# Antibody substitutions at a charged site on the ribonuclease P protein

This site on the ribonuclease P protein component from Alphaproteobacteria posed a problem of mixed chemistry. Arginines and a lysine shared the surface with acidic, hydroxyl-bearing and nonpolar side chains, so a binder had to accommodate both signs of charge while fitting against helices and loops. The binder was an antibody Fv, with its heavy chain (HC) and light chain (LC) each numbered sequentially as shown.

Target sequence: MSVRQPPVIQAPLIDRLTVRHQFLHVAQGRKASGRFVLLQANHPADVSGQSRSRIRFGLTASKKVGNAVTRNRARRRLRAAMLSLLPLHGRPGMDYVAVARTASVTADWTALLDELTALFLRLSSKSAHPTEPSPNAQA

Starting design: VH: QVQLVQSGAEVKKPGASVKVSCKASGYDFLLYSMEWVRQAPRQGLEWMGEIFYLRGSTRLNQKFKDRVTMTRDTSTSTVYMELSSLRSEDTAVYYCARSDLSIPFDYWGQGTLVTVSS VL: DIVMTQTPLSLSVTPGQPASISCRSSQSLDESGGVIFLYWYLHKPGQPPQLLIYEASKRFSGVPDRFSGSGSGTDFTLKISRVEAEDVGVYYCMQARDTTLTFGGGTKVEIK

The two are predicted to dock like this:
Amino acid sequence: MSVRQPPVIQAPLIDRLTVRHQFLHVAQGRKASGRFVLLQANHPADVSGQSRSRIRFGLTASKKVGNAVTRNRARRRLRAAMLSLLPLHGRPGMDYVAVARTASVTADWTALLDELTALFLRLSSKSAHPTEPSPNAQA
Amino acid sequence: QVQLVQSGAEVKKPGASVKVSCKASGYDFLLYSMEWVRQAPRQGLEWMGEIFYLRGSTRLNQKFKDRVTMTRDTSTSTVYMELSSLRSEDTAVYYCARSDLSIPFDYWGQGTLVTVSS
Amino acid sequence: DIVMTQTPLSLSVTPGQPASISCRSSQSLDESGGVIFLYWYLHKPGQPPQLLIYEASKRFSGVPDRFSGSGSGTDFTLKISRVEAEDVGVYYCMQARDTTLTFGGGTKVEIK
Repeated sequence: MSVRQPPVIQAPLIDRLTVRHQFLHVAQGRKASGRFVLLQANHPADVSGQSRSRIRFGLTASKKVGNAVTRNRARRRLRAAMLSLLPLHGRPGMDYVAVARTASVTADWTALLDELTALFLRLSSKSAHPTEPSPNAQA
Repeated sequence: QVQLVQSGAEVKKPGASVKVSCKASGYDFLLYSMEWVRQAPRQGLEWMGEIFYLRGSTRLNQKFKDRVTMTRDTSTSTVYMELSSLRSEDTAVYYCARSDLSIPFDYWGQGTLVTVSS
Repeated sequence: DIVMTQTPLSLSVTPGQPASISCRSSQSLDESGGVIFLYWYLHKPGQPPQLLIYEASKRFSGVPDRFSGSGSGTDFTLKISRVEAEDVGVYYCMQARDTTLTFGGGTKVEIK
């Protein structure tokens, strides 16, 4: 009667970045800049204890965002957004940091998720220069 | 080669509504937000609101929140702005403009003159 | 809302001479990650507005190098090193740090 279970494909494990040098290293990697969020990504500098199936992320909200209550709100919103999007858009083995902008505190939730999705898609692209000169004006 | 092409000029009576269209081309429509900005005669630029990215949520300037509706048709890459209960003060040129993440209003439509007169 | 104040209201400039436009915001436009959410637009007669400078100091695609932006915090300047006839129009600063986007009142630039 028993049927052998097919192999289970494991979802990526999602952990937090916990130390300052991890954040500084991610900040040296690729970036995509939005109105609500700056999204940063890099391969980890310290591979000790990290598997290739694991995604890690960090959150920052500086004093430029506001007081402690405001910064905590920004971090809570970004935490929820990152946890919902990393399974779909995060690369296993990558480190990410979401840097809160002041506008993220009151941004519409759907708009925040949509911007973050666009940022993940931009990090997948080779080009990061939206301001290149137009070749010429065409009639 | 980003283009935003707006609908033509309109003349309306007070109390009516107007719906302005903005057809986008030359880029991935769902990865950019769209803004609406107006300019009344002899006045500066005034932001009216925006419609966001993939799911199209909106954020409206509080001044207009009860009179403005922004929608879009993703199959035709077209954004709409509807302003209801028109007043003579709503006479203005209405612009759509694209925002590229942290670079707002990077490309603008040609503008649509709306004249509200009795 | 963040209030944006431009000076002067208008400029008359001899062609080939420099022009300088000031913009002051009621709150700092510096933001996390080192970005400055200050932008400059030019509205030429008979044309839609066009973006000149983004993030306070970066020239947008196709903008001539005679245009430069500077500033941080609450004080910003747009400079045109040598004004040409095609530079006539109304210049606007704008901020995107807040969820409500606001423009300055404009500075009209004319040729003498």

Nothing was measured in the laboratory: all structures and effects on binding were predicted. Each variant was built on the running best and compared with it.

## LC Y54->Q

LC Y54, a framework residue, rested against target T131 near the target's C terminus. For the Y54->Q variant, the interface was predicted to bind better, and the substitution was carried forward. The glutamine made no lasting contact with the target, while HC S57 gained packing against target A111. The tyrosine's contact was evidently dispensable, though these small changes did not clearly explain the gain.

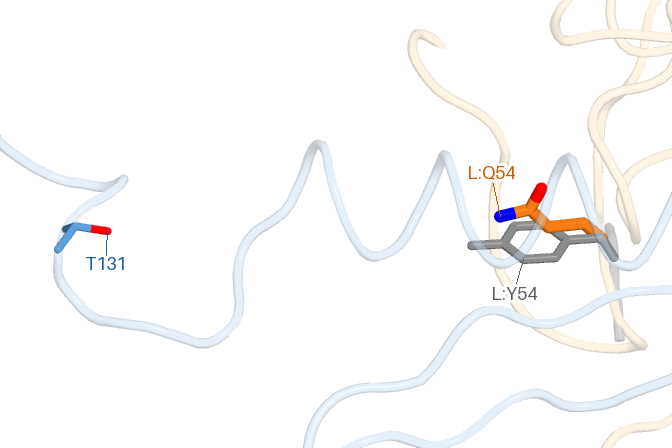
LC Y54->Q beside target T131, with the old side chain in gray, the new one in orange and the target in blue. Only one of the repeated predictions is pictured each time, with dashes for its possible hydrogen bonds; only those that persist from model to model count as bonds in the text.

## HC F52->N

HC F52 in CDR-H2 lay against target A111 and D114, both on a helix. The F52->N substitution severely compromised predicted affinity and was dropped. The complex could not be modelled with confidence, leaving no contacts to interpret. One possibility was that the polar amide lacked hydrogen-bond partners in the space the ring had filled.

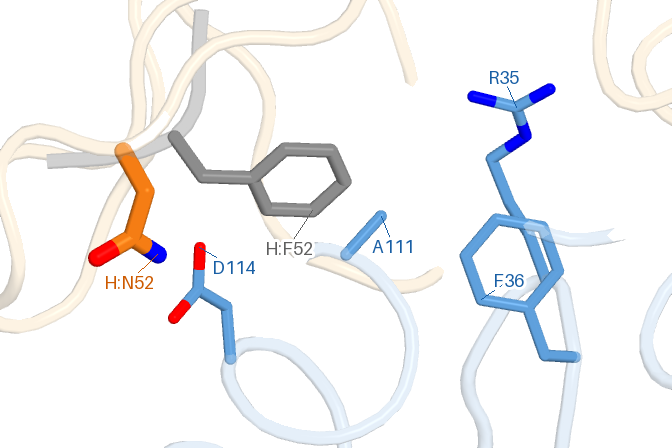
HC F52->N with target R35, F36, A111 and D114.

## HC F52->G

Here the same ring, packed against target A111 and D114, was removed altogether. The binder with F52->G was a stronger predicted hit than the running best and replaced it.

Glycine only grazed target D114, but HC S57 gained packing and a backbone hydrogen bond with that residue, and HC R59 reached target A111. HC L54 lost its contact with target T117. Glycine probably let the loop settle closer to the helix, offering room and backbone freedom that asparagine did not.

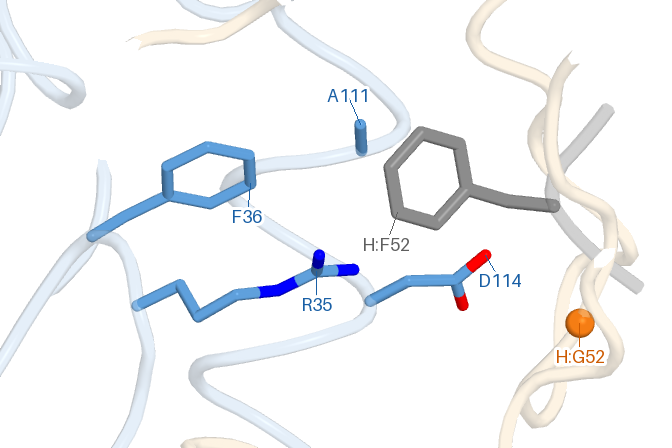
HC F52->G with target R35, F36, A111 and D114.

## HC D106->E

HC D106 in CDR-H3 had no persistent contact with the target. Under D106->E, computed affinity held roughly steady, and the running best was unchanged. The glutamate also stayed clear of the target, although CDR-H2 traded some contacts along the helix. Keeping the charge at a position outside the interface probably left little to gain or lose.

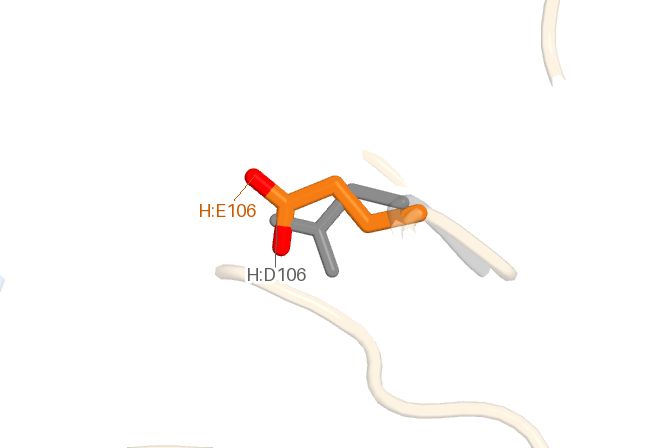
HC D106->E, with no target residue near enough to be drawn.

## LC R97->L

LC R97 in CDR-L3 hydrogen-bonded to the backbone of target K64 and to target T102, against which it also packed. R97->L amounted to a large downgrade in predicted binding and was not kept.

Leucine lay against target K64 and made a backbone hydrogen bond to target R101, but both of the arginine's hydrogen bonds were gone. The binder shifted on the target, and HC Y53 and HC R55 lost helix contacts while HC L31 and HC L54 gained others. The arginine's long reach and hydrogen-bond donors had probably helped fix the orientation of the whole Fv.

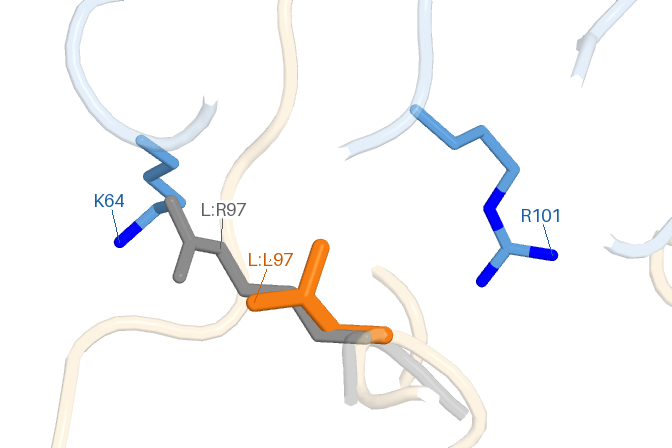
LC R97->L with target K64 and R101, the old binder superimposed on the new pose.

## HC D100->M

HC D100 in CDR-H3 formed a salt bridge with target R122. By the model's reckoning, the D100->M variant was a weaker binder than the running best, so the aspartate stayed. Methionine still packed against target R122, but offered no opposite charge. Nonpolar contact with the arginine apparently could not make up for the lost ion pair.

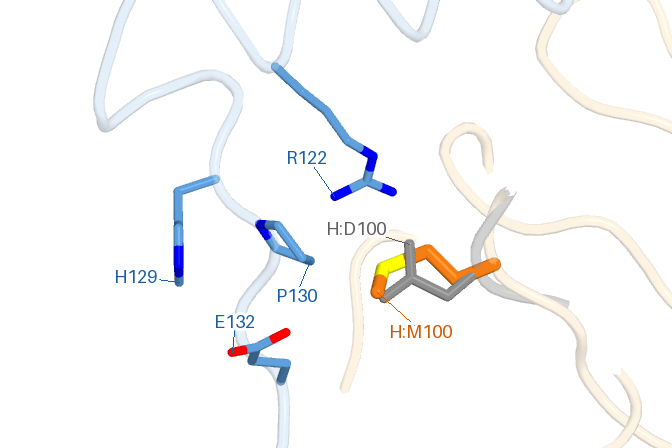
HC D100->M with target R122, H129, P130 and E132.

## LC L101->W

LC L101 in CDR-L3 made only glancing contact with target R35. For the L101->W variant, the modelled interface bound worse, and the leucine was retained. Tryptophan did pack against target R35, but HC Y53 lost contact with target D114 and A118 amid other CDR-H2 rearrangements. The bulky indole may have crowded the space around the arginine and disturbed the fit elsewhere.

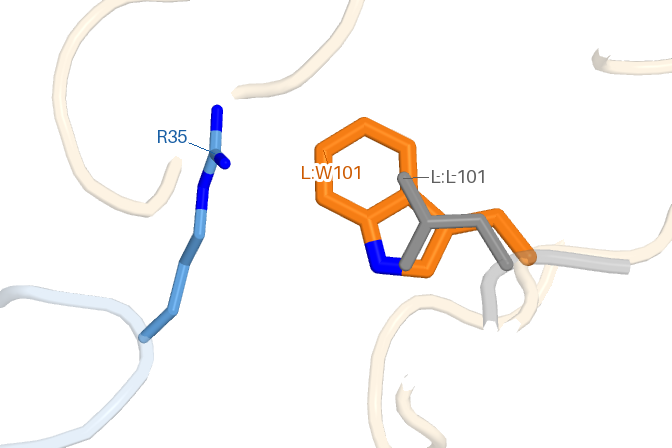
LC L101->W beside target R35.

## HC G52->F + HC Y53->F

This variant restored the ring at HC position 52 and removed the hydroxyl from its neighbour. HC G52 had just brushed target D114, while HC Y53 packed against target D114 and A118. Together the substitutions largely spared predicted affinity, and neither was carried forward.

HC F52 contacted target A111, D114 and E115, whereas HC F53 had no stable contact and HC S57 lost its packing and backbone hydrogen bond with target D114. The gains and losses may have cancelled. Y53->F was never tried alone, so its own effect remained uncertain.

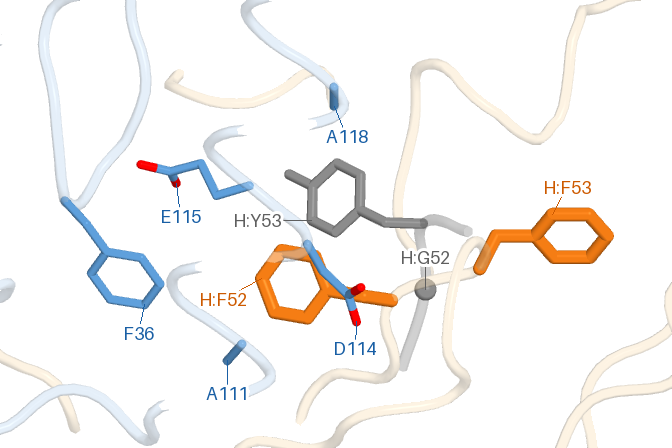
HC G52->F + HC Y53->F with target F36, A111, D114, E115 and A118.

## HC L31->E

HC L31 in CDR-H1 hydrogen-bonded through its backbone to target R122. The binder with L31->E was a predicted hit comparable to the running best, which stayed in place. Glutamate only skimmed target A118 and R122 and formed no salt bridge. Placing an acid near an arginine was apparently not enough without the geometry to pair them.

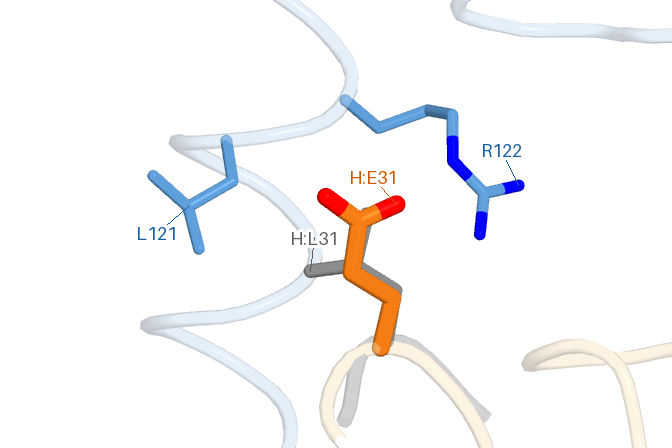
HC L31->E with target L121 and R122.

## HC Y53->P

HC Y53 in CDR-H2 leaned on target D114 and A118. Under Y53->P, predicted affinity went down sharply, and the variant was set aside. No reliable bound arrangement emerged. Because the earlier double substitution had tolerated a loss of contact at this position, the likelier cause was proline's backbone, which is restricted in shape and lacks an amide hydrogen.

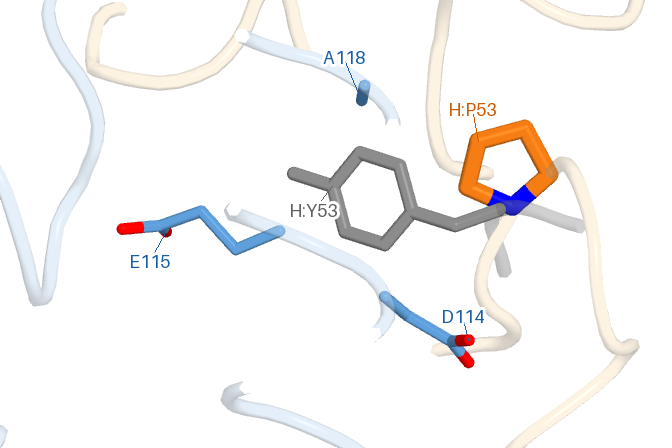
HC Y53->P with target D114, E115 and A118.

## LC D30->E

LC D30 in CDR-L1 sat at the edge of contact with target K64. D30->E was a downgrade to modelled binding and was not adopted. Glutamate kept both the charge and the marginal contact with the lysine, so the contacts did not explain the loss.

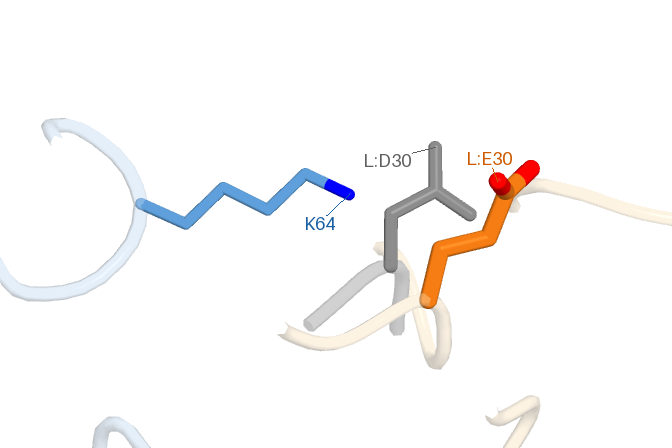
LC D30->E beside target K64.

## HC L54->I + HC D106->E

HC L54 in CDR-H2 made a backbone hydrogen bond to target D114, while HC D106 had no consistent target partner. By the model's reckoning, the L54->I + D106->E variant was a stronger binder than the running best, and both substitutions were carried forward.

Isoleucine kept the backbone bond and added packing against target L121, and HC E106 remained out of contact. HC Y53 gained a backbone hydrogen bond to target D114 and packing against target E115, while HC R55 gave up its salt bridge with target D114 and its contact with target T110. Since D106->E alone had been about neutral, L54->I was the likely source of the gain, perhaps because its branching better suited the nonpolar patch on the helix.

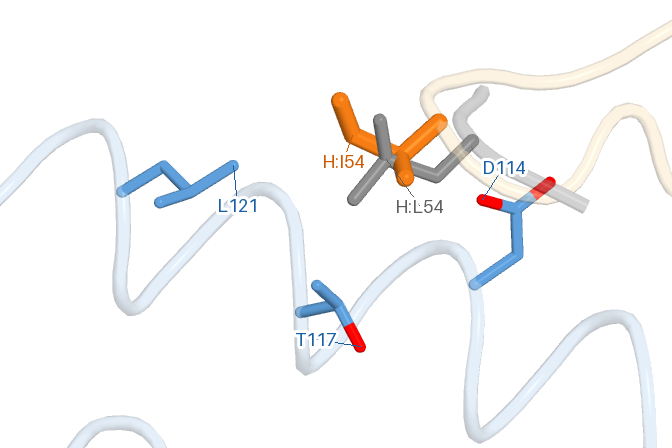
HC L54->I with target D114, T117 and L121.

## LC V35->T

LC V35 in CDR-L1 lightly touched target R101. For the V35->T variant, the interface was predicted to bind about the same, and the valine stayed. Threonine packed against target R101 and hydrogen-bonded to it. LC S32 also gained a hydrogen bond to target S62, and LC F37 reached target R35. The new polar contacts may only have repaid the cost of displacing water.

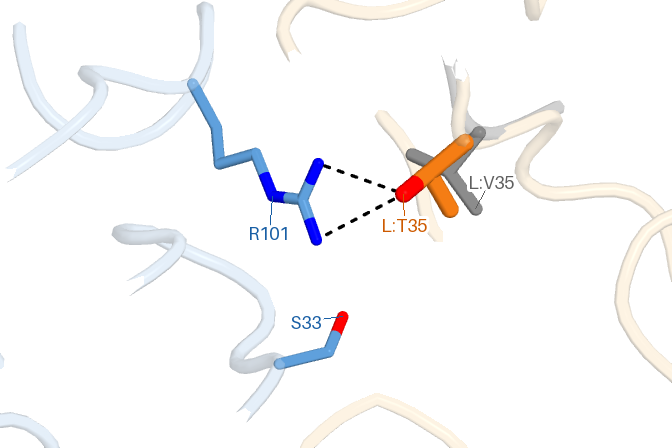
LC V35->T with target S33 and R101.

## HC S102->N

HC S102 in CDR-H3 packed against target S33 and G34 and hydrogen-bonded to both the backbone and side chain of target S33. The S102->N substitution left computed affinity essentially intact and was not carried forward. Asparagine kept the packing and the bond to the serine side chain but lost those to its backbone. New contacts from HC S99, HC P104 and LC F37 to target R35 may have compensated.

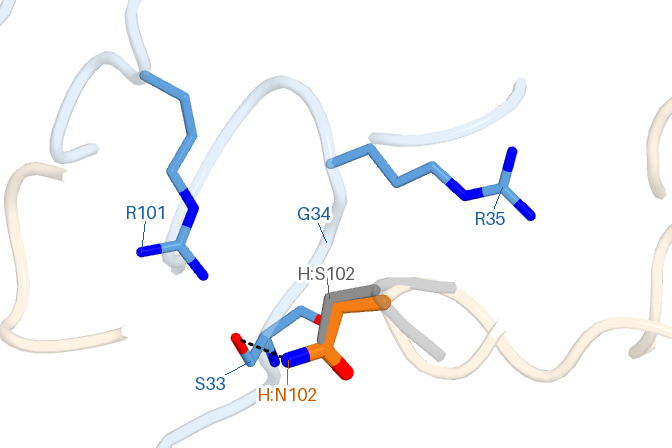
HC S102->N with target S33, G34, R35 and R101.

## LC Y54->Q + HC F52->G + HC L54->I + HC D106->E

The best design overall carried these four substitutions. It was predicted to bind far better than the start, and its interface was modelled with confidence.

Final design: VH: QVQLVQSGAEVKKPGASVKVSCKASGYDFLLYSMEWVRQAPRQGLEWMGEIGYIRGSTRLNQKFKDRVTMTRDTSTSTVYMELSSLRSEDTAVYYCARSDLSIPFEYWGQGTLVTVSS VL: DIVMTQTPLSLSVTPGQPASISCRSSQSLDESGGVIFLYWYLHKPGQPPQLLIQEASKRFSGVPDRFSGSGSGTDFTLKISRVEAEDVGVYYCMQARDTTLTFGGGTKVEIK

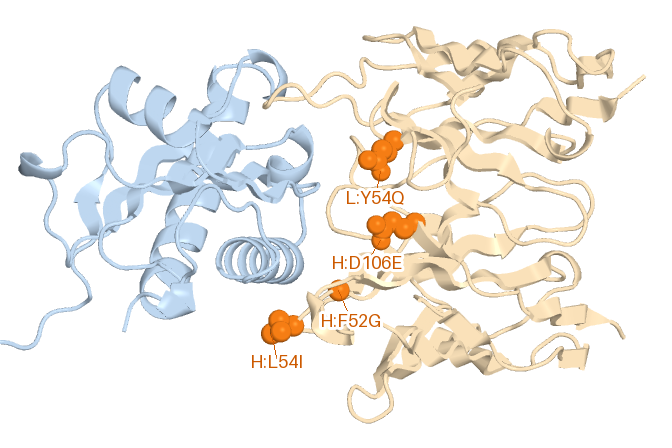
The whole final complex, with the target in pale blue, the binder in pale orange and the side chains that differ from the start as orange spheres.

## What this target wanted from a binder

The predictions favored a CDR-H2 fitted closely to the helix around target D114, which was hydrogen-bonded by the backbone of HC residues 53 through 57. The preferred combination was glycine at HC 52, tyrosine at HC 53 and isoleucine at HC 54, the last reaching target L121.

They also favored well-placed charged partners: an acid at HC 100 for target R122, and arginine at LC 97 for target T102 and the backbone of target K64. Salt bridges from HC E35 and HC E50 to target R35, packing of HC L101 against target L119 and R122, and hydrogen bonds from LC E31 and LC S32 to the target's A100 to T102 stretch appeared in both the starting and final models, though these positions were never varied. HC 102 accepted either serine or asparagine against target S33.

The predictions weighed most heavily against asparagine at HC 52, proline at HC 53 and leucine at LC 97, and also against methionine at HC 100, tryptophan at LC 101 and glutamate at LC 30. An added acid at HC 31 or hydroxyl at LC 35 brought no clear predicted benefit, even beside a target arginine.